The target is the hydrogenase maturation nickel metallochaperone HypA, from the Terrabacteria group.

Target sequence: MHELAAAQDVLKVVLETAQAQRARRVTAISLKVGRLYAIDQIESLIAALASGTIAEGARLEIEAVPGPGLAVESLEVE

Starting antibody Fv, with its heavy chain (HC) and light chain (LC) each numbered sequentially: VH: EVQLQQSGPELVKPGASVKVSCKASGYTFTDKAQYWVKQNHGESLEWIAYILLDTGYAFYNQKFQGKATVTLDKSSSTAFMHLNSLTSEDSAVYYCARFTRANNFWGQGTLVTVSA VL: QAVVTQESALTTSPGETVTLTCRSSTGAIDGVNSVNWVQEKPDHLFSGLIGVNFDRAPGVPARFSGSLTGDKAVLTITGAQTEDEAIYFCALTFLGYYVFGGGTKLTVL

Predicted starting complex, target first:
Amino acid sequence: MHELAAAQDVLKVVLETAQAQRARRVTAISLKVGRLYAIDQIESLIAALASGTIAEGARLEIEAVPGPGLAVESLEVE
Amino acid sequence: EVQLQQSGPELVKPGASVKVSCKASGYTFTDKAQYWVKQNHGESLEWIAYILLDTGYAFYNQKFQGKATVTLDKSSSTAFMHLNSLTSEDSAVYYCARFTRANNFWGQGTLVTVSA
Amino acid sequence: QAVVTQESALTTSPGETVTLTCRSSTGAIDGVNSVNWVQEKPDHLFSGLIGVNFDRAPGVPARFSGSLTGDKAVLTITGAQTEDEAIYFCALTFLGYYVFGGGTKLTVL
Repeated sequence: MHELAAAQDVLKVVLETAQAQRARRVTAISLKVGRLYAIDQIESLIAALASGTIAEGARLEIEAVPGPGLAVESLEVE
Repeated sequence: EVQLQQSGPELVKPGASVKVSCKASGYTFTDKAQYWVKQNHGESLEWIAYILLDTGYAFYNQKFQGKATVTLDKSSSTAFMHLNSLTSEDSAVYYCARFTRANNFWGQGTLVTVSA
Repeated sequence: QAVVTQESALTTSPGETVTLTCRSSTGAIDGVNSVNWVQEKPDHLFSGLIGVNFDRAPGVPARFSGSLTGDKAVLTITGAQTEDEAIYFCALTFLGYYVFGGGTKLTVL
């Protein structure tokens, strides 16, 4: 399922970025979500996959965009 | 803090099916996923599946595709795992589990014995 | 699929420091592969021990600590006690599922 693979890719980027900043927590993730993806499914998957990681409970801020892609725009960390 | 209460042991014949329940209680934090794990008598653990608690959508270890089906009844805070076409290789203890950032919570286990 | 490897058995004595290791076949364990440690006591009593960033689960004694060393995750028990006799599993997330090590049976004589 391409939403699962996309959510995994998002979290990999999020966790690698947070690790590079030596963050203890990720508190928010800002995403741009293209029209190829079901936004509700992306939200649910990211929330579930983040459980048990430093991104657990992070607020998801999603902007629907007309393009095909899915991208992490920014993070808030502690 | 989450408590996970599983259904009791099952003794069944080859070819039968079983349904294991896992009732969650005693917490206030929103959990996102619940896992099912098999413990073989040699002590090894294998993940079977996980289910998204807000949607009921389930994901399976390829090894258990077609063997296990997991479902969720939100109104009773109870998840279920159905195992079909049982053989002696399915005899094991089965757990539900949840993983958080700081902890992991396990049901008490459900022994399934498949005996000819 | 990834294989997560642990020592099958270790023996220690009360008061000793013991280290348990956890390795992944897919490469070094890093922050992306969040590591959890789980303790199993008789009869099939599973308890969370160490979470991500090596935080101890609530109620876990300070003698338990987690770390990364080289390519592997390590659980250290500093001053082992007889009640620490148990099986210890590491569990690695692969972002949507967990792979468990084979478990280390710790005997405290």

The structures and the effects of all mutations are inferred from computational predictions, not measured.

Our first candidate carries LC G31P, N53F, L95P and G96D. Beforehand, LC G31 grazes target Q19, LC N53 hydrogen-bonds to the backbone of target R24, and LC G96 brushes target L49. LC L95 rests on target L11 and K12, with its backbone bonded to Q8. Predicted affinity falls sharply, and we keep the starting design. No reliable pose emerges, so we have no new contacts to inspect. The prolines may distort their loops, but we can't single out any mutation.

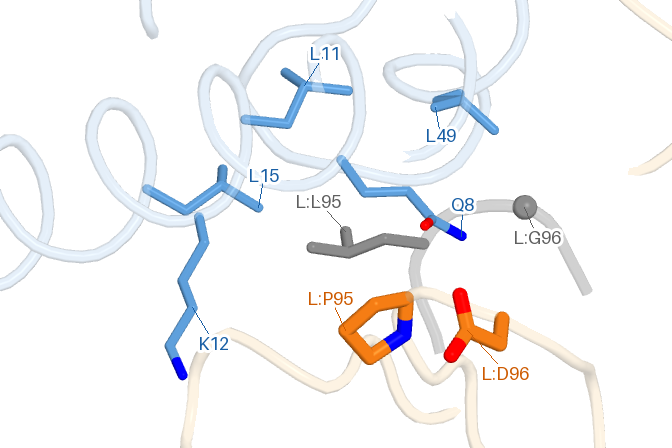
LC L95P and G96D are laid onto the earlier pose near target Q8, L11, K12 and L49, with old side chains gray, new ones orange and target residues blue. Each close-up shows one of several predicted models, with close polar atoms joined by dashes; the text counts only contacts that most of the models share.

Next we pair HC F29W with LC V52I. HC F29 has no stable contact with the target, while LC V52 lies against target T53. Computed binding goes down a long way, again without a dependable pose. Both replacements are larger, so crowding is plausible, either within the antibody or at the interface.

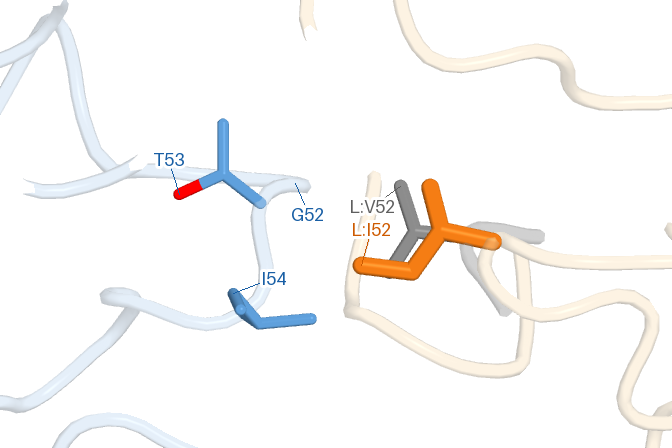
LC V52I is shown beside target G52, T53 and I54.

Now consider HC T100S and R101Y, in CDR-H3. HC T100 skims target G52 and E56. HC R101 touches target R25 and E56 and makes a backbone hydrogen bond with the latter. Predicted affinity rises, and this becomes the running best. The tyrosine lies against target R25 and hydrogen-bonds to it, where positive charges had faced each other. The pose also shifts, letting HC Y35 bond to target S51 and HC Y50 to the backbone of target A48. Charge relief may help, but we can't separate it from the serine or the shift.

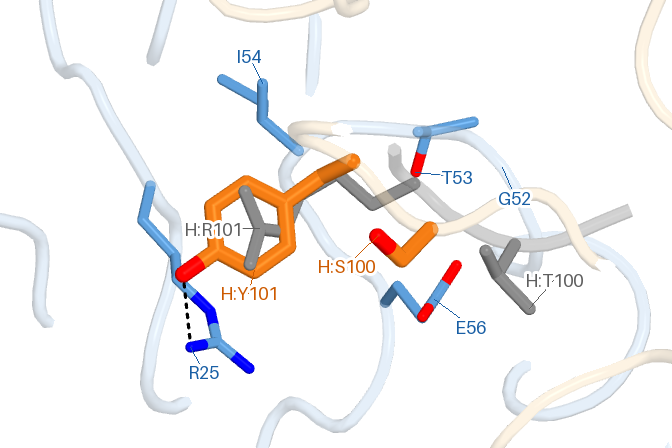
HC R101Y and T100S appear with target R25, G52 and E56.

On that design we try HC L52H alone, at a CDR-H2 leucine that leans on target A48. Computed binding goes up, so we carry the histidine forward. It touches both A47 and A48 on the target helix, and HC T55 and Y57 settle against target S44, although the HC Y35 bond is lost. The likely gain is a closer fit of the whole loop along that helix.

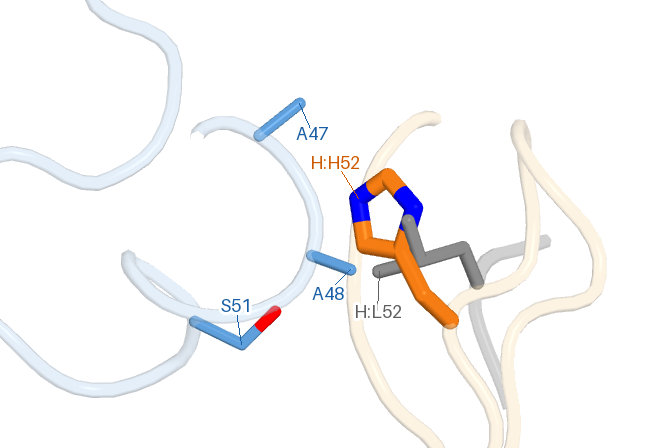
HC L52H faces target A47, A48 and S51.

What about HC F29Y with LC T93H? The phenylalanine makes no lasting target contact, and the threonine only grazes target T53. Predicted affinity falls, and we leave both mutations behind. The histidine now presses on target T53, while the tyrosine stays out of the interface, so the contacts offer little explanation. Both candidates that enlarge HC F29 lose ground, which hints that it supports the shape of CDR-H1, though neither tests it alone.

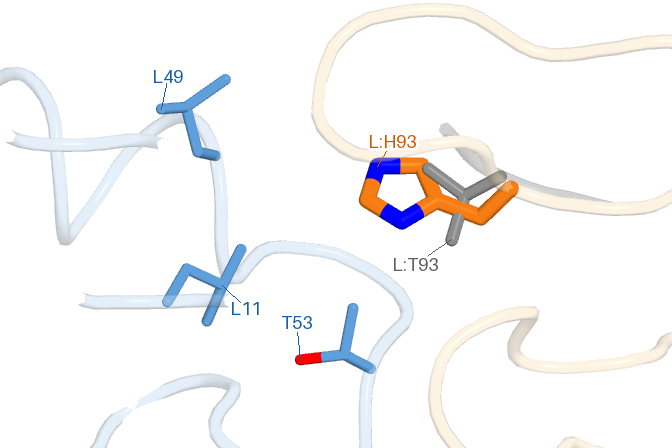
LC T93H is drawn with target L11, L49 and T53.

The next candidate combines HC K32S, D54G and Y57V with LC Y98F. HC K32 brushes target E56, HC D54 has no steady partner, and HC Y57 covers target S44, L45 and A48. LC Y98 hydrogen-bonds to the backbone of target S51. Computed binding goes up, and all four enter the running best. The valine keeps target S44 and A48, HC F59 gains contact with target L4, and LC F98 gives up the hydrogen bond. The serine and glycine make little or no contact. Smaller side chains may let the heavy chain sit more comfortably, but the credit belongs to the set.

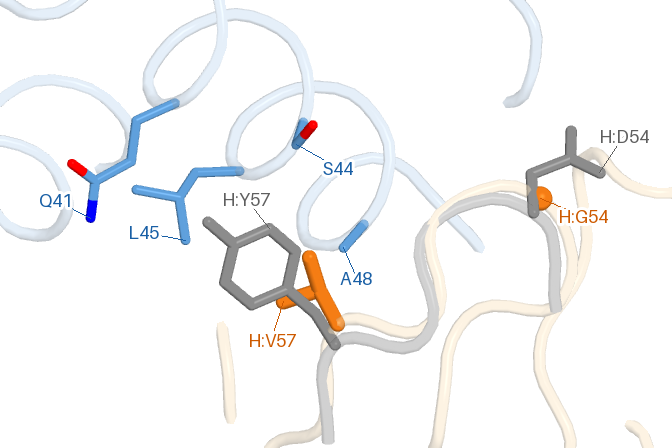
HC Y57V and D54G are shown near target Q41, S44, L45 and A48.

We turn to LC N53Y and T93R, where the old residues lightly touch target R24 and T53, respectively. Predicted affinity holds steady, so neither is kept. The tyrosine lies on target A23, R24 and I54 and bonds to the A23 backbone, while the arginine bonds to the backbone of target S51 and G52. Meanwhile, CDR-L1 rearranges its contacts, losing those with target Q19 and E16. The gains and losses may simply cancel.

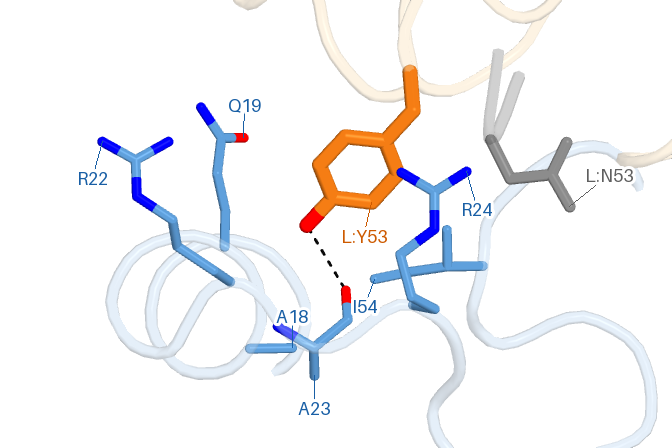
LC N53Y sits among target Q19, A23, R24 and I54.

Now take HC Y50R and LC V32T. The tyrosine hydrogen-bonds to the backbone of target A48, and the valine rests against target E16. Computed binding is about the same, and the running best stands. Arginine makes the same backbone bond and threonine the same contact, so each appears to do its predecessor's job.

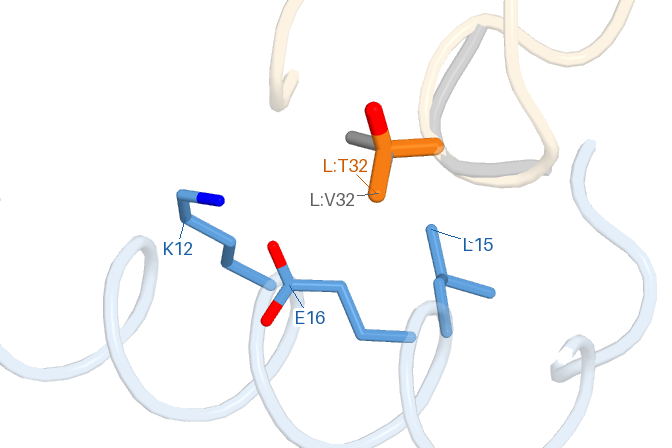
LC V32T is seen with target K12, L15 and E16.

LC V32T comes up again, this time with LC S34A. These CDR-L1 residues start out against target E16 and T53, respectively. We see no real change in predicted affinity and adopt neither. The threonine now touches target L15, and the alanine keeps T53, suggesting that this contact doesn't need the serine hydroxyl.

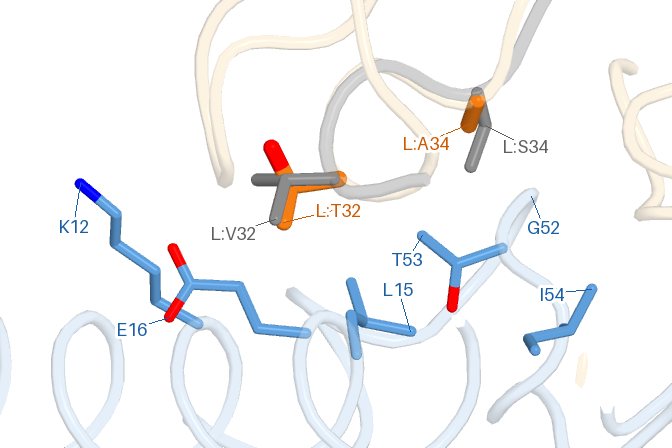
LC V32T and S34A appear near target L15, E16 and T53.

Here we have HC V57I and S100D together with LC S34G and G96V. HC V57 contacts target S44 and A48, and HC S100 skims target G52 and E56. LC S34 lies on target T53, and LC G96 grazes target L49. Computed binding stays level, leaving the running best in place. The isoleucine adds target L45 and the new valine meets target Q8, but the glycine lets go of T53. Hydrogen bonds from HC Y50 to target A48 and from LC L95 to target Q8 also vanish, perhaps offsetting the extra packing.

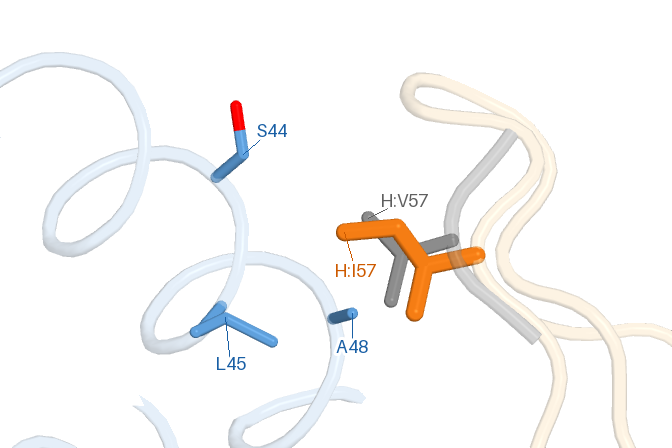
HC V57I lies alongside target S44, L45 and A48.

Next come HC Y50I and F99N. HC Y50 supplies that bond to the backbone of target A48, while HC F99 just reaches target G52 and E56. Predicted affinity falls, and the pair is dropped. The isoleucine has no stable target contact, the asparagine touches only lightly, and LC S34 and V52 both leave target T53. The previous candidate loses the same bond at no net cost, so the missing aromatic bulk, which may brace the loops, is a plausible cause.

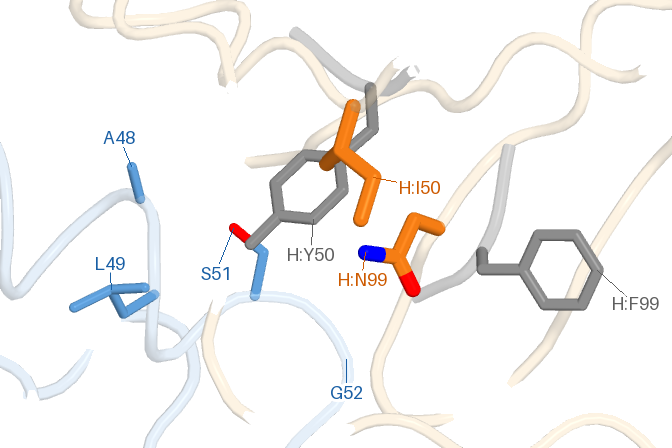
HC F99N and Y50I are drawn with target A48, L49, S51 and G52.

LC N53Q lengthens a CDR-L2 side chain that brushes target R24. Computed binding hardly moves, and the asparagine stays. Glutamine reaches onto target R24 and I54, while LC V52 loses target T53. As with the earlier tyrosine, more contact at this site seems to be traded for contact nearby.

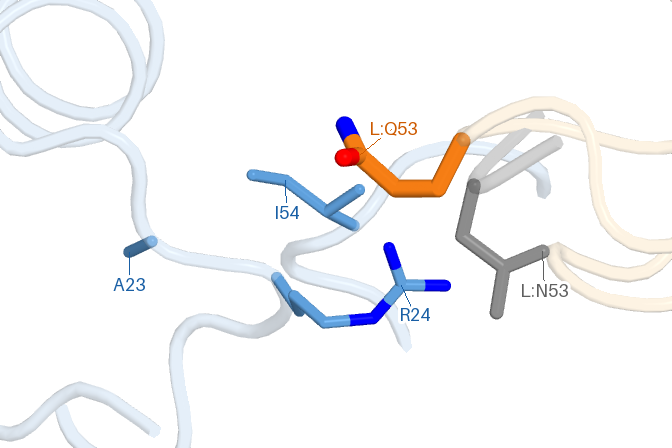
LC N53Q is shown next to target A23, R24 and I54.

Suppose we make LC S34G and T93A. The serine rests on target T53, and the threonine grazes the same residue. Predicted affinity is essentially unchanged, as is our running best. Neither new residue keeps a steady contact, which suggests that these side chains contribute little.

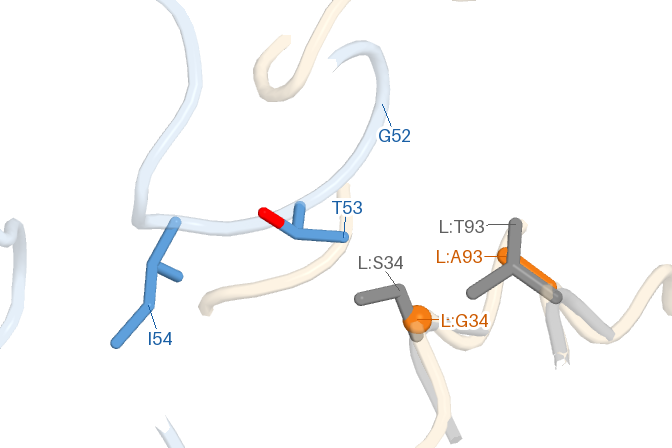
LC S34G and T93A appear with target G52, T53 and I54.

Now HC Y101R restores the starting residue. The tyrosine lies against target R25 and E56, with a hydrogen bond to R25 and a backbone bond with E56. Computed binding remains about level, and we retain the tyrosine. Arginine touches target R25 and I54, bringing like charges together again, but LC S34 and N53 gain bonds to the target backbone. Those may compensate. Either way, we should hesitate to credit the earlier CDR-H3 gain to tyrosine alone.

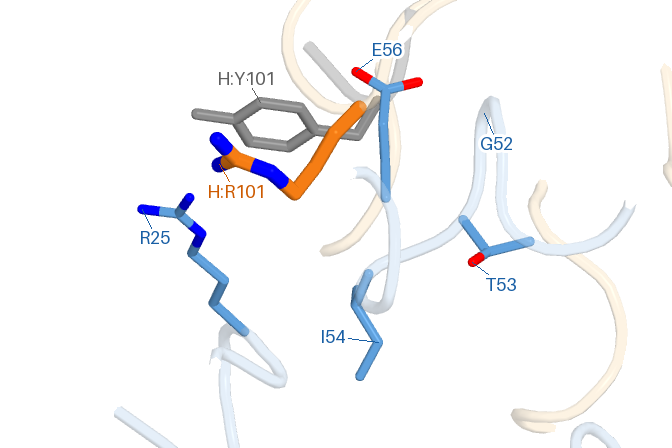
HC Y101R is seen beside target R25, I54 and E56.

We move to HC Q34T and LC D30T. The glutamine has no consistent target contact, and the aspartate only skims target Q19. Predicted affinity neither rises nor falls appreciably, so both are set aside. The threonines are just as peripheral, which probably explains the tolerance. Backbone bonds from HC D31 and A33 to target S51 appear without evident benefit.

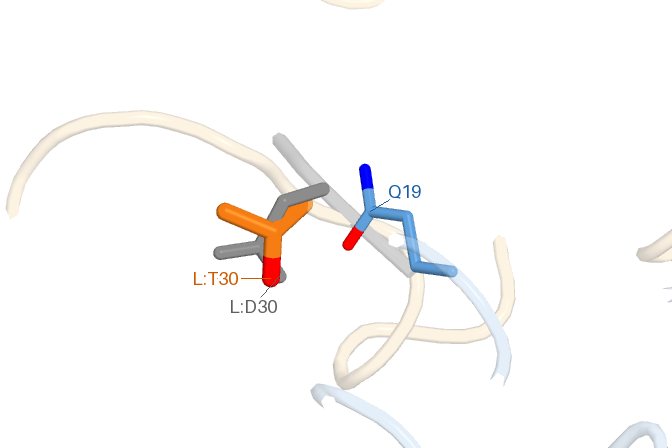
LC D30T is shown with target Q19.

Consider HC S32R with LC G96M. The serine lightly touches target S51 and E56, and the glycine brushes target L49. Down goes computed binding, and we keep neither. The arginine forms a salt bridge with target E56 and the methionine lies on target L4 and L49, yet LC L95 loses its bond to target Q8 and LC S34 leaves target T53. The candidate with LC G96V absorbs those same losses, so they aren't a full explanation. Fitting these long, flexible side chains may cost more than their contacts repay.

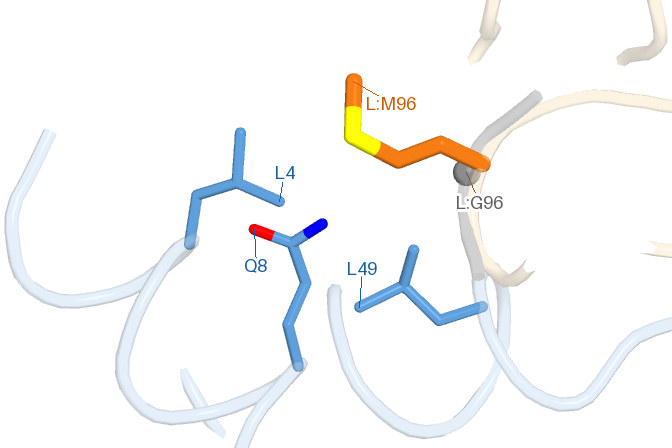
LC G96M is drawn among target L4, Q8 and L49.

Another candidate brings LC G31D and L95I. The glycine's backbone bonds to target Q19, while the leucine sits on target L11 and K12 and bonds through its backbone to Q8. Predicted affinity is much as before, and the running best holds. Aspartate touches target Q19, and isoleucine spreads across target Q8, L11, K12, L15 and L49, but the backbone bonds are gone. Broader packing may make up for them.

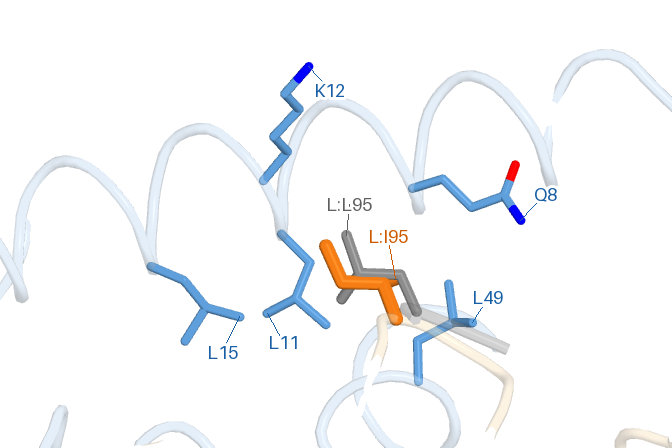
LC L95I faces target Q8, L11, K12, L15 and L49.

With HC T55N, we change a CDR-H2 threonine that leans on target S44. Computed binding shows no clear change, so the threonine remains. Asparagine keeps the contact and adds a hydrogen bond to the S44 backbone, while LC V32 loses target E16. The new bond may be worth little more than the bonds to water it replaces.

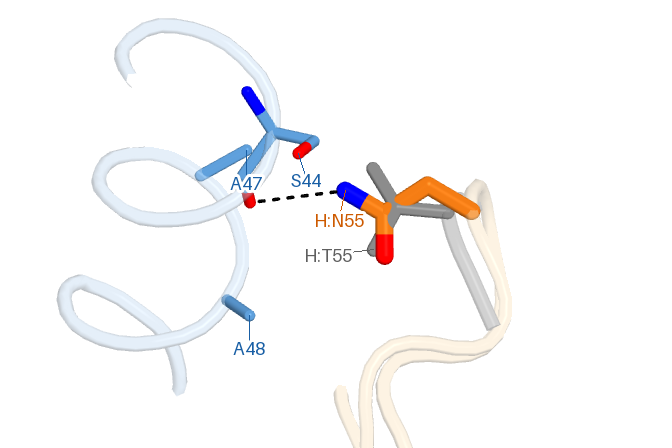
HC T55N appears beside target S44, A47 and A48.

The best design overall therefore carries HC K32S, L52H, D54G, Y57V, T100S and R101Y, plus LC Y98F. Its predicted affinity is far above that of the start, and its interface is modelled with confidence.

Final sequence: VH: EVQLQQSGPELVKPGASVKVSCKASGYTFTDSAQYWVKQNHGESLEWIAYIHLGTGVAFYNQKFQGKATVTLDKSSSTAFMHLNSLTSEDSAVYYCARFSYANNFWGQGTLVTVSA VL: QAVVTQESALTTSPGETVTLTCRSSTGAIDGVNSVNWVQEKPDHLFSGLIGVNFDRAPGVPARFSGSLTGDKAVLTITGAQTEDEAIYFCALTFLGYFVFGGGTKLTVL

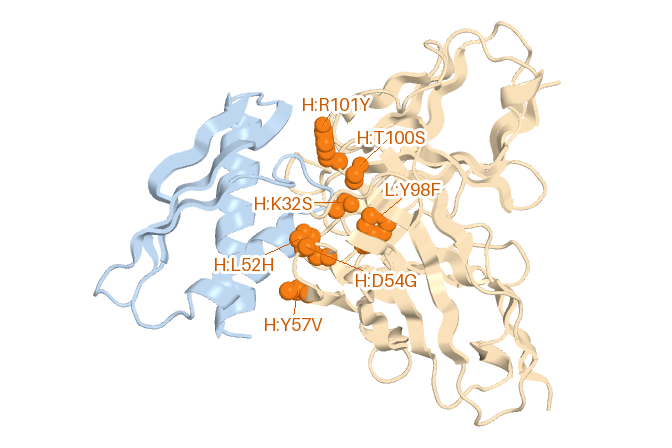
The whole final complex shows the target in pale blue and the binder in pale orange, with side chains that differ from the start as orange spheres.

So what does HypA want from a binder? The predictions favor a CDR-H2 that fits closely along the target helix at S44, A47 and A48. Histidine at HC 52 has the clearest support, as the only mutation that raises predicted affinity on its own. Around it, they favor compact residues such as HC T55 and V57, with the aromatic HC F59 on target L4, A48 and L49. HC 50 suits a long hydrogen-bond donor, tyrosine or arginine. In CDR-H3, HC S100 and Y101 are favored as a pair near target R25 and E56, though arginine at HC 101 does about as well in the final design.

On the light chain, the predictions favor a branched hydrophobic residue at LC 95 against target L11 and K12. LC G31 and V32 meet target Q19 and E16, LC V52 covers target G52 and T53, and the acidic LC D55 pairs with target R24, although no candidate tests that salt bridge.

The warnings all come from combined mutations, so they are tentative. The predictions disfavor prolines in the contacting light-chain loops, larger rings at HC 29, removing the aromatics at HC 50 and 99 together, and long side chains at both HC 32 and LC 96. And an added contact often leaves computed binding no higher, so we have to weigh it against what the rest of the interface gives up.